The target is a transcriptional regulator from Actinomycetes, or possibly one domain of it.

Target sequence: MPAGIQRLAARLGDVPIGVFAADWTLVWWNTAWSALHGDPTMVPAAERNLARPCSATGLAHASMLPVQSERGQDAFEASIVADLKDAASRCPGDAQLDRLVTELRETSGTFARHWATQTAAVQHTTDRKTIRHPETGDILLDCDVLVVPGADLRMVTYTAATGSSDAGKLDLLRVTRGRTTTTPS

Starting binder sequence: SLEIFVGDGGVYIAIRYPAAPESSEEDLDWSDFGIAFIRMLISSGAPYDPAAIRRSLRKARRRLARIPGDEARKAELRRRIDALLRRVQ

Folding the sequences together gives this model.
């Protein structure tokens, strides 16, 4: 990693970032991600997965808040499934991935429908999402998925337009969450 | 290829990847970048799932082993993966 890239990545500390394995298991997250989605450590590791549960309210558990737009939610879920189909074709015999796909096809009608209809994806695009947050109300964010092919990882980022009310909500969450983590002894 | 985007909310790093690398050298470059990316994640001070990171490193090691040629570079990249595996306890 070039040093200039490392310095730029360090300055992304205020941007919510989650890194996922090919099966959409969350493997790394920054403080801004926790401020936006909730602390992933409050969720069992097996449930820290962006593909789970896709049928009921969108994204899983409080640590991964759902997309609220009906059209955006269905398209988001379809893109997750298309990515999983691509991963399965690249990694035949991955037992963990195969178990996840089998389980989701059996337990989620929405997942099963997308699995039957989606072609394997080869590229992610920016997706604009509304995240319903209990402290700030709705936050409108741009969601980008970046693939790291050598490690088979996905970096998911959420950004707001500079100076927007959504940027202010994100800043408030970052500051408020930082203050509430202090424990007096 | 590696693409860097600058947007209103900051700087983005994007990798547009073809279906497959065009050469063993490009495939080794992908490996090199993936290893460096994982090193950055675990060195950041941010939280991560050690079991999931170890799985990713083992997959990267298997992928690396299948790349033909350039055994000296493969050995160096393999050593970097193994060092990261020891570090992720």

All structures and binding outcomes described here are computed predictions, not measurements.

## Mutant 1: A46G

Binder Ala46, in the loop between the first and second helices, rests against target Trp28. For the A46G mutant, the predicted strength of binding persists, and the starting design stays the best so far. Glycine only grazes target Trp28 and Trp29, the binder shifts, and its Tyr17 leaves target Pro149. The alanine methyl group apparently contributes little.

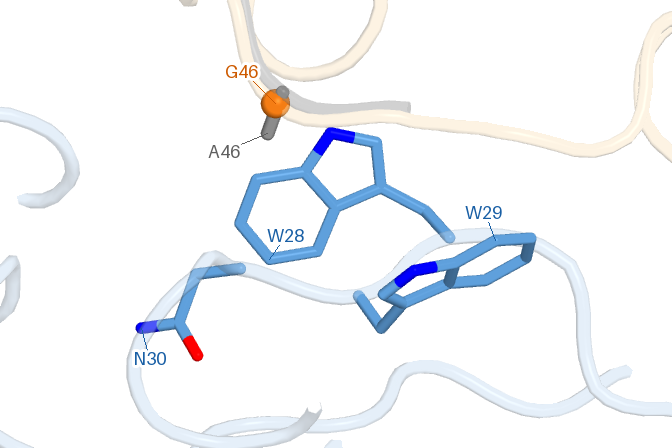
A46G with target Trp28, Trp29 and Asn30; close-ups show the old side chain in gray, the new one in orange and target residues in blue. Throughout, dashed lines are the polar contacts of just the one model drawn; the discussion ignores those that don't recur across predictions.

## Mutant 2: F37K

Phe37, on the binder's first helix, lies against target Val19, Val148, Leu153 and Met155. In the modelled complex, F37K is a strongly affinity-reducing change. The mutant cannot be placed reliably on the target. That patch is entirely nonpolar, so lysine probably gives up the ring's packing while bringing a charge with nothing to balance it.

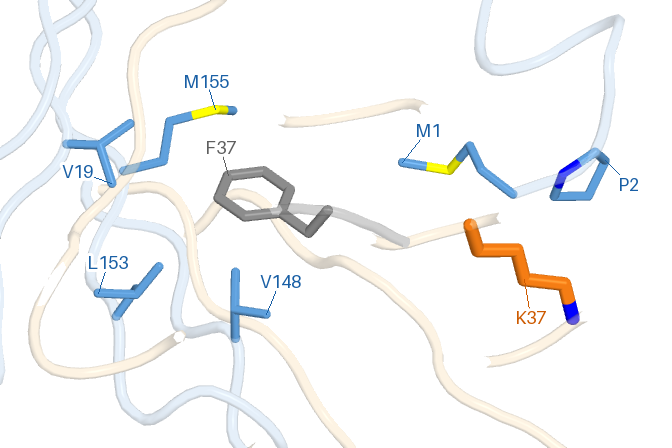
F37K laid onto the earlier pose, with target Met1, Pro2, Val19, Val148, Leu153 and Met155.

## Mutant 3: A46V

This substitution puts valine in place of binder Ala46, the loop residue touching target Trp28. Our model estimates that A46V greatly diminishes binding. No dependable pose emerges. Valine branches at its beta carbon, right beside the backbone, and may restrict a loop that accommodates both alanine and glycine.

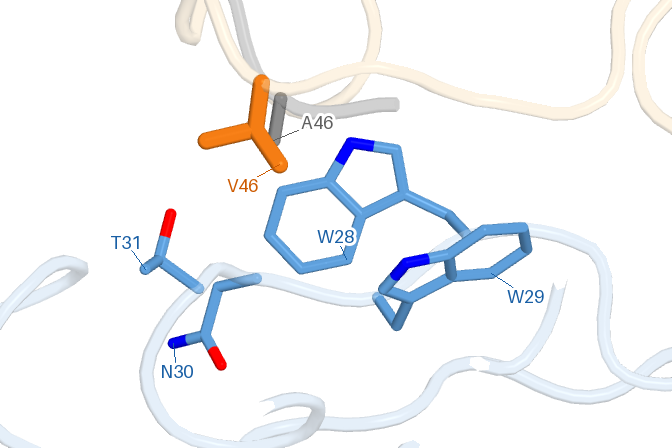
A46V with target Trp28, Trp29, Asn30 and Thr31.

## Mutant 4: I4V and A46I

Binder Ile4, in the N-terminal loop, has no consistent target contact, while Ala46 touches target Trp28. With I4V and A46I, the modelled association with the target seems to deteriorate.

Val4 also lacks a steady partner, and Ile46 reaches target Trp28 and Asn30. The binder shifts, its Gly34 and Ser56 forming hydrogen bonds to the backbone of target Pro149 and Ala151, respectively. However, binder Met40 leaves target Met1, and binder Pro47 loses both its packing and its backbone hydrogen bond with target Trp29. That loosened loop may explain the loss, though the substitutions are not separated here.

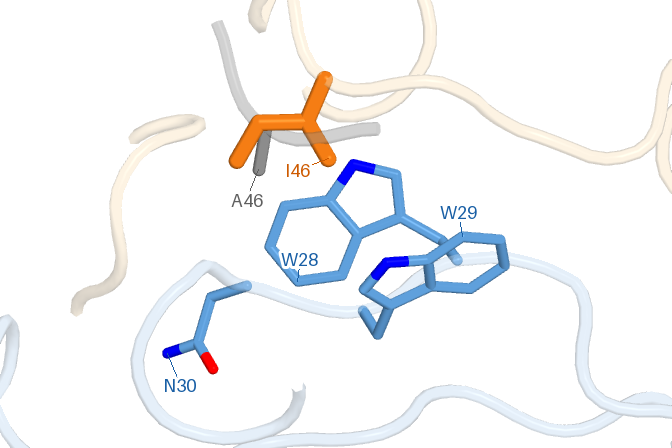
A46I with target Trp28, Trp29 and Asn30.

## Mutant 5: L41A

Leu41, on the binder's first helix, sits against target Val19 and Trp28, and its backbone hydrogen-bonds to that tryptophan. After L41A, the binder is expected to show a large loss in affinity relative to the best design so far. Its placement becomes uncertain. Alanine is probably too short to fill the nonpolar space between those target residues.

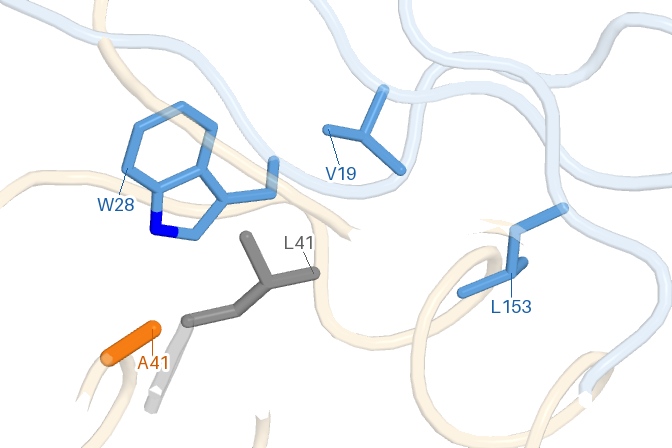
L41A laid onto the earlier pose, with target Val19, Trp28 and Leu153.

## Mutant 6: M40V and D49V

Met40, on the binder's first helix, touches target Met1 and Ala9. Binder Asp49, in the loop that follows, lies against target Val27 and shares a backbone hydrogen bond with it. For the M40V and D49V mutant, the predicted strength of binding shrinks sharply. No reliable complex is found. Valine lacks methionine's reach and might distort the loop at position 49, but either substitution could be responsible.

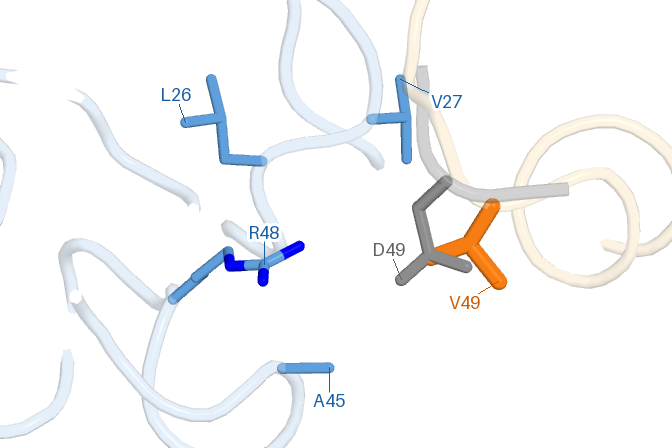
D49V with target Leu26, Val27, Ala45 and Arg48.

## Mutant 7: I13V and Y48V

Both positions are in binder loops: Ile13 brushes target Ile5, Leu146 and Met155, and Tyr48 leans on target Trp28. In the modelled complex, I13V with Y48V is a strongly affinity-reducing change.

Val13 only skims target Leu8, while Val48 still meets Trp28. The binder shifts, gaining a backbone hydrogen bond from its Gly34 to target Pro149 but losing the one from its Pro47 to target Trp29. A beta-branched residue next to Pro47 may disturb that pairing, although I13V could share the blame.

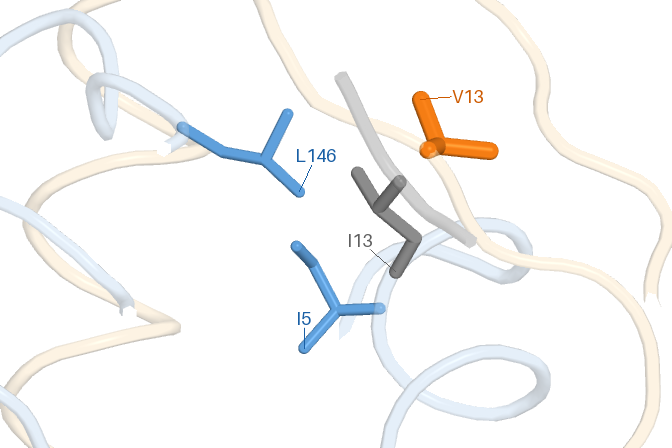
I13V with target Ile5 and Leu146.

## Mutant 8: Y17F

Tyr17, in the loop before the binder's first helix, rests on target Pro149. Our model estimates that Y17F leaves binding about unchanged, and it is not carried forward. Phenylalanine keeps the same contact, which suggests that the ring does the work against the proline and the hydroxyl is dispensable.

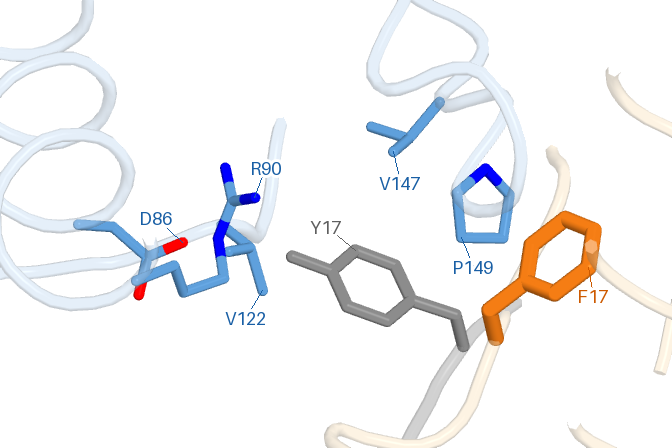
Y17F with target Asp86, Arg90, Val122, Val147 and Pro149.

## Mutant 9: W30M and L41I

On the binder's first helix, Trp30 touches target Pro149, and Leu41 contacts target Val19 and Trp28. With W30M and L41I, the modelled association seems to deteriorate.

Both new side chains keep those partners, but the backbone hydrogen bond from position 41 to Trp28 disappears. Binder Ser44 gains packing with Trp28, and Ser56 bonds to the backbone of target Ala151. Meanwhile, binder Ile38 leaves target Leu153, Met40 leaves target Met1, and Pro47 loses its backbone bond to target Trp29. The helix probably sits less well, though this pair alone cannot show which substitution is the cause.

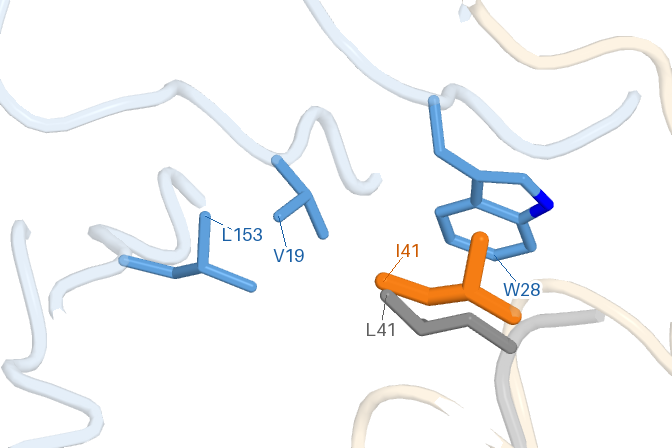
L41I with target Val19, Trp28 and Leu153.

## Mutant 10: L41I

Here binder Leu41, the neighbor of target Val19 and Trp28, is replaced on its own. After L41I, the binder is expected to show a loss in affinity relative to the best design so far.

Isoleucine touches both residues but again lacks the backbone bond to Trp28. The changes at binder Ile38, Ser44, Pro47 and Ser56 recur, so L41I suffices for most of the previous mutant's rearrangement. Since leucine and isoleucine are the same size, shape is the likely issue.

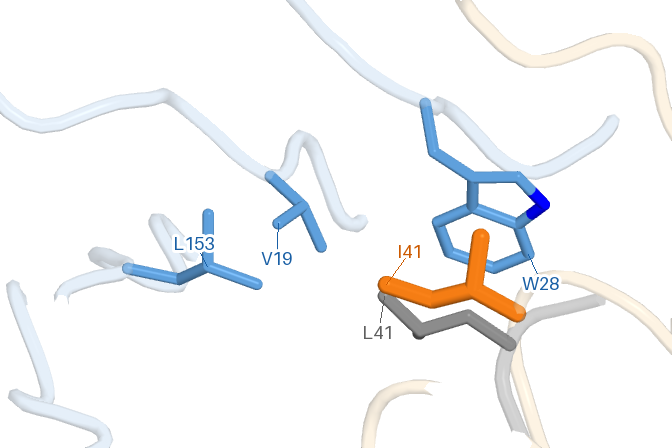
L41I alone, with target Val19, Trp28 and Leu153.

## Mutant 11: A46I

Binder Ala46, beside target Trp28, now becomes isoleucine without I4V. For the A46I mutant, the predicted strength of binding shrinks greatly. As with valine, no trustworthy pose results, consistent with beta branching being unwelcome in this loop. The contacts do not explain why the loss is milder when I4V is also present.

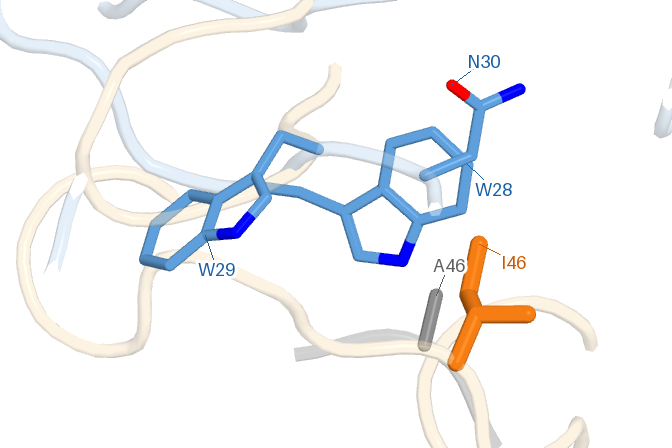
A46I laid onto the earlier pose, with target Trp28, Trp29 and Asn30.

## Mutant 12: L41V

Valine replaces the binder's Leu41, which spans target Val19 and Trp28. In the modelled complex, L41V is a strongly affinity-reducing change.

Val41 still touches Trp28 but loses Val19 and the backbone hydrogen bond. The pose shifts, separating binder Ala36 from target Met1 and binder Ile38 from target Leu153, and breaking the backbone bond between binder Pro47 and target Trp29. Taken with alanine and isoleucine, this suggests that the site needs both leucine's length and its more distant branch point.

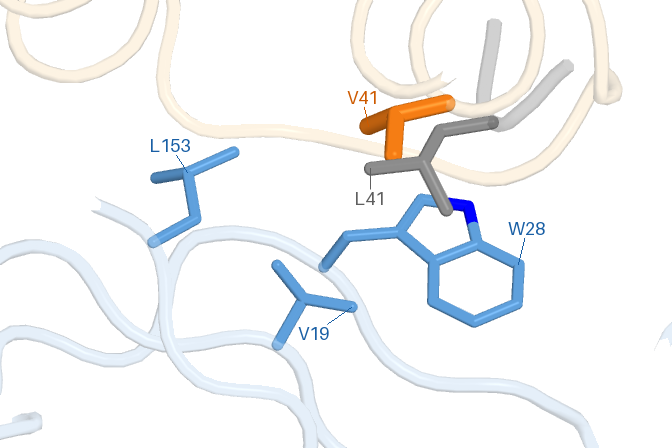
L41V with target Val19, Trp28 and Leu153.

## Mutant 13: I38N

Ile38, on the binder's first helix, contacts target Ala151 and Leu153. Our model estimates that I38N severely diminishes binding. The binder has no convincing placement. A polar amide is presumably a poor match for these nonpolar side chains, and asparagine also tends to destabilize helices.

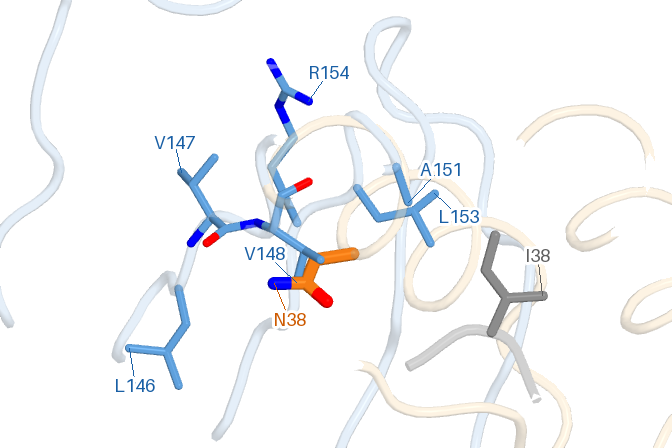
I38N laid onto the earlier pose, with target Leu146, Val147, Val148, Ala151, Leu153 and Arg154.

## Mutant 14: A46N

Asparagine takes the place of binder Ala46, next to target Trp28. With A46N, the modelled association seems to improve, and this mutant becomes the best design so far.

Asn46 touches target Trp28 and Asn30. Along the binder's first helix, Ala36 and Met40 leave target Met1, while Ala36 gains target Pro2 and Phe37 gains target Ile5 and Leu8. Isoleucine also reaches Asn30 in the I4V and A46I mutant, so reach alone is an unlikely explanation. Asparagine probably suits the turn, adding a polar group without beta branching.

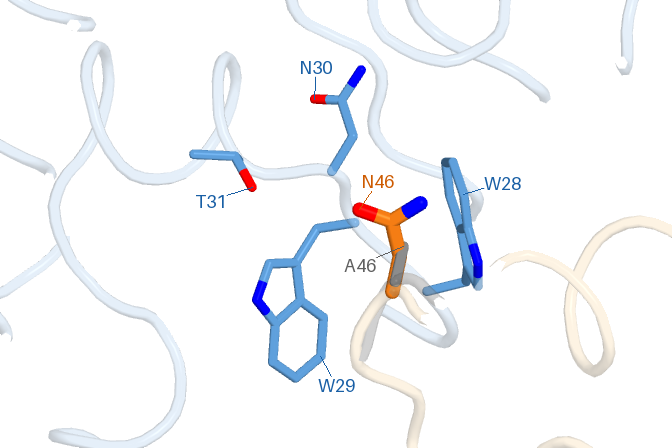
A46N with target Trp28, Trp29, Asn30 and Thr31.

## Mutant 15: I13P and I15D

In the A46N design, binder loop residue Ile13 touches target Leu146, and nearby Ile15 has no steady partner. After I13P and I15D, the binder is expected to show a gain in affinity over the best design so far. Both are carried forward with A46N.

Pro13 keeps the Leu146 contact, and Asp15 just brushes target His124. The pose shifts, bringing binder Leu2 against target Asp144 and Leu146, and binder Ile4 against target Arg11. Proline may stiffen the loop in a useful shape, and aspartate may suit a position with little to pack against, but neither is tested alone.

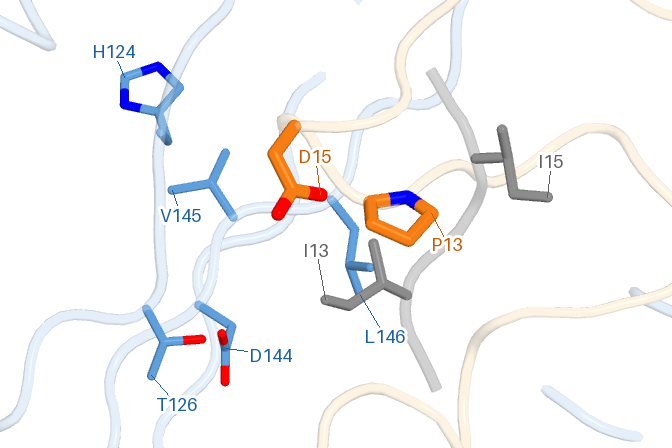
I13P and I15D with target His124, Thr126, Asp144, Val145 and Leu146.

## Mutant 16: A14L and I38W

Binder loop residue Ala14 fits against target His124 and Val145, sharing a backbone hydrogen bond with the latter. Ile38, on the binder's first helix, now touches target Ala151. For the A14L and I38W mutant, the predicted strength of binding shrinks.

Leu14 meets target Val147 instead and loses the backbone bond. Trp38 covers target Val27, Ala151 and Leu153, while binder Ile53 loses Val27. The larger side chains appear to displace existing contacts, though their separate effects are unknown.

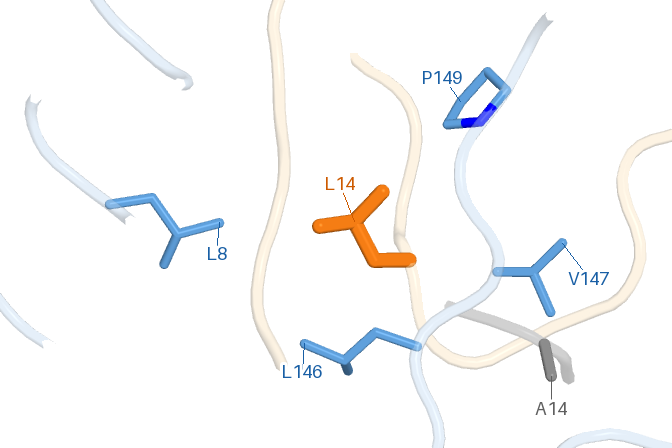
A14L with target Leu8, Leu146, Val147 and Pro149, the old binder laid onto the new pose.

## Mutant 17: Y48R

Tyr48, in the loop between the binder's helices, lies against target Trp28. In the modelled complex, Y48R is an affinity-neutral change, and it is not kept. Arginine maintains that contact, although binder Asn46 loses a hydrogen bond that it makes to the backbone of target Thr31 in the best design so far. A long side chain with a flat tip can apparently stand in for the ring.

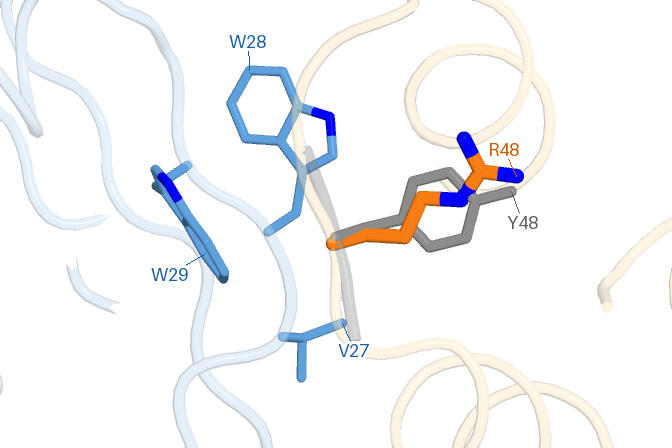
Y48R with target Val27, Trp28 and Trp29.

## Mutant 18: V11W and A36F

Binder loop residue Val11 touches target Leu146, and Ala36, on the first helix, touches target Pro2 and Ile5. Our model estimates that V11W with A36F diminishes binding.

Trp11 extends to target Leu8 and Met155 as well as Leu146, while Phe36 keeps only Ile5. Binder Leu2 trades target Asp144 for Thr157, binder Ile4 leaves target Arg11, and binder Phe5 leaves target Leu8. Tryptophan may crowd the binder's N-terminal segment, but A36F could also contribute.

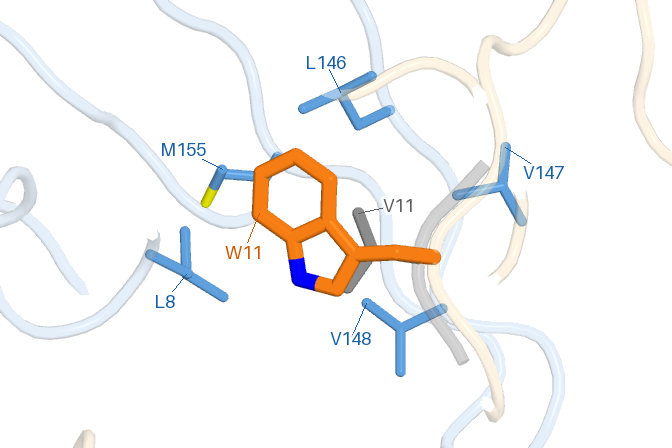
V11W with target Leu8, Leu146, Val147, Val148 and Met155.

## The best design and what the target favors

The best design overall carries I13P, I15D and A46N, and is predicted to bind far better than the starting design, with a confidently modelled interface.

Final binder sequence: SLEIFVGDGGVYPADRYPAAPESSEEDLDWSDFGIAFIRMLISSGNPYDPAAIRRSLRKARRRLARIPGDEARKAELRRRIDALLRRVQ

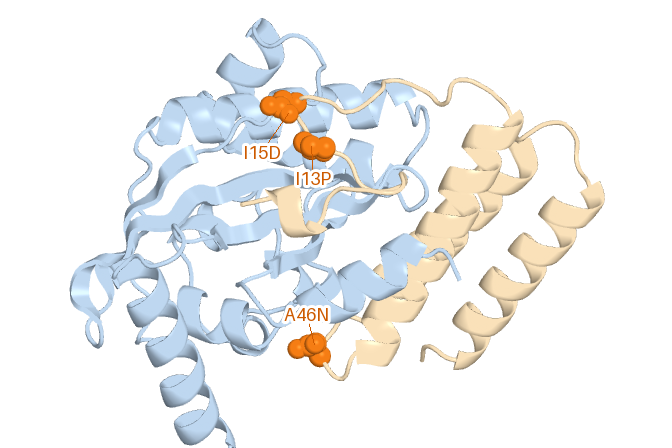
The final complex, with the target in pale blue, the binder in pale orange and the substituted side chains as orange spheres.

The predictions favor a nonpolar face on the binder's first helix. Keep Phe37 against target Val19, Val148, Leu153 and Met155, leucine at 41 against target Val19 and Trp28, and a moderately sized hydrophobic residue at 38 beside target Ala151. Binder Met40 meets the target's N-terminal helix, and binder Phe5 covers a broad patch around target Leu8 and Leu146, though neither is tested alone.

They also favor loops that pair with the target's strands: binder Pro47 and Asp49 share backbone hydrogen bonds with target Trp29 and Val27, and binder Tyr12 and Ala14 do so with target Val147 and Val145. Asparagine is preferred at binder position 46, and Pro13 with Asp15 helps as a pair. Position 17 accepts tyrosine or phenylalanine, and position 48 tyrosine or arginine.

The predictions argue against charge at binder position 37, a small polar residue at 38, shorter or beta-branched residues at 41, and beta branching at 46. Added bulk at 14 and 38, or at 11 and 36, also fares worse in the pairs tried. New contacts do not appear to make up for a lost backbone bond between binder Pro47 and target Trp29.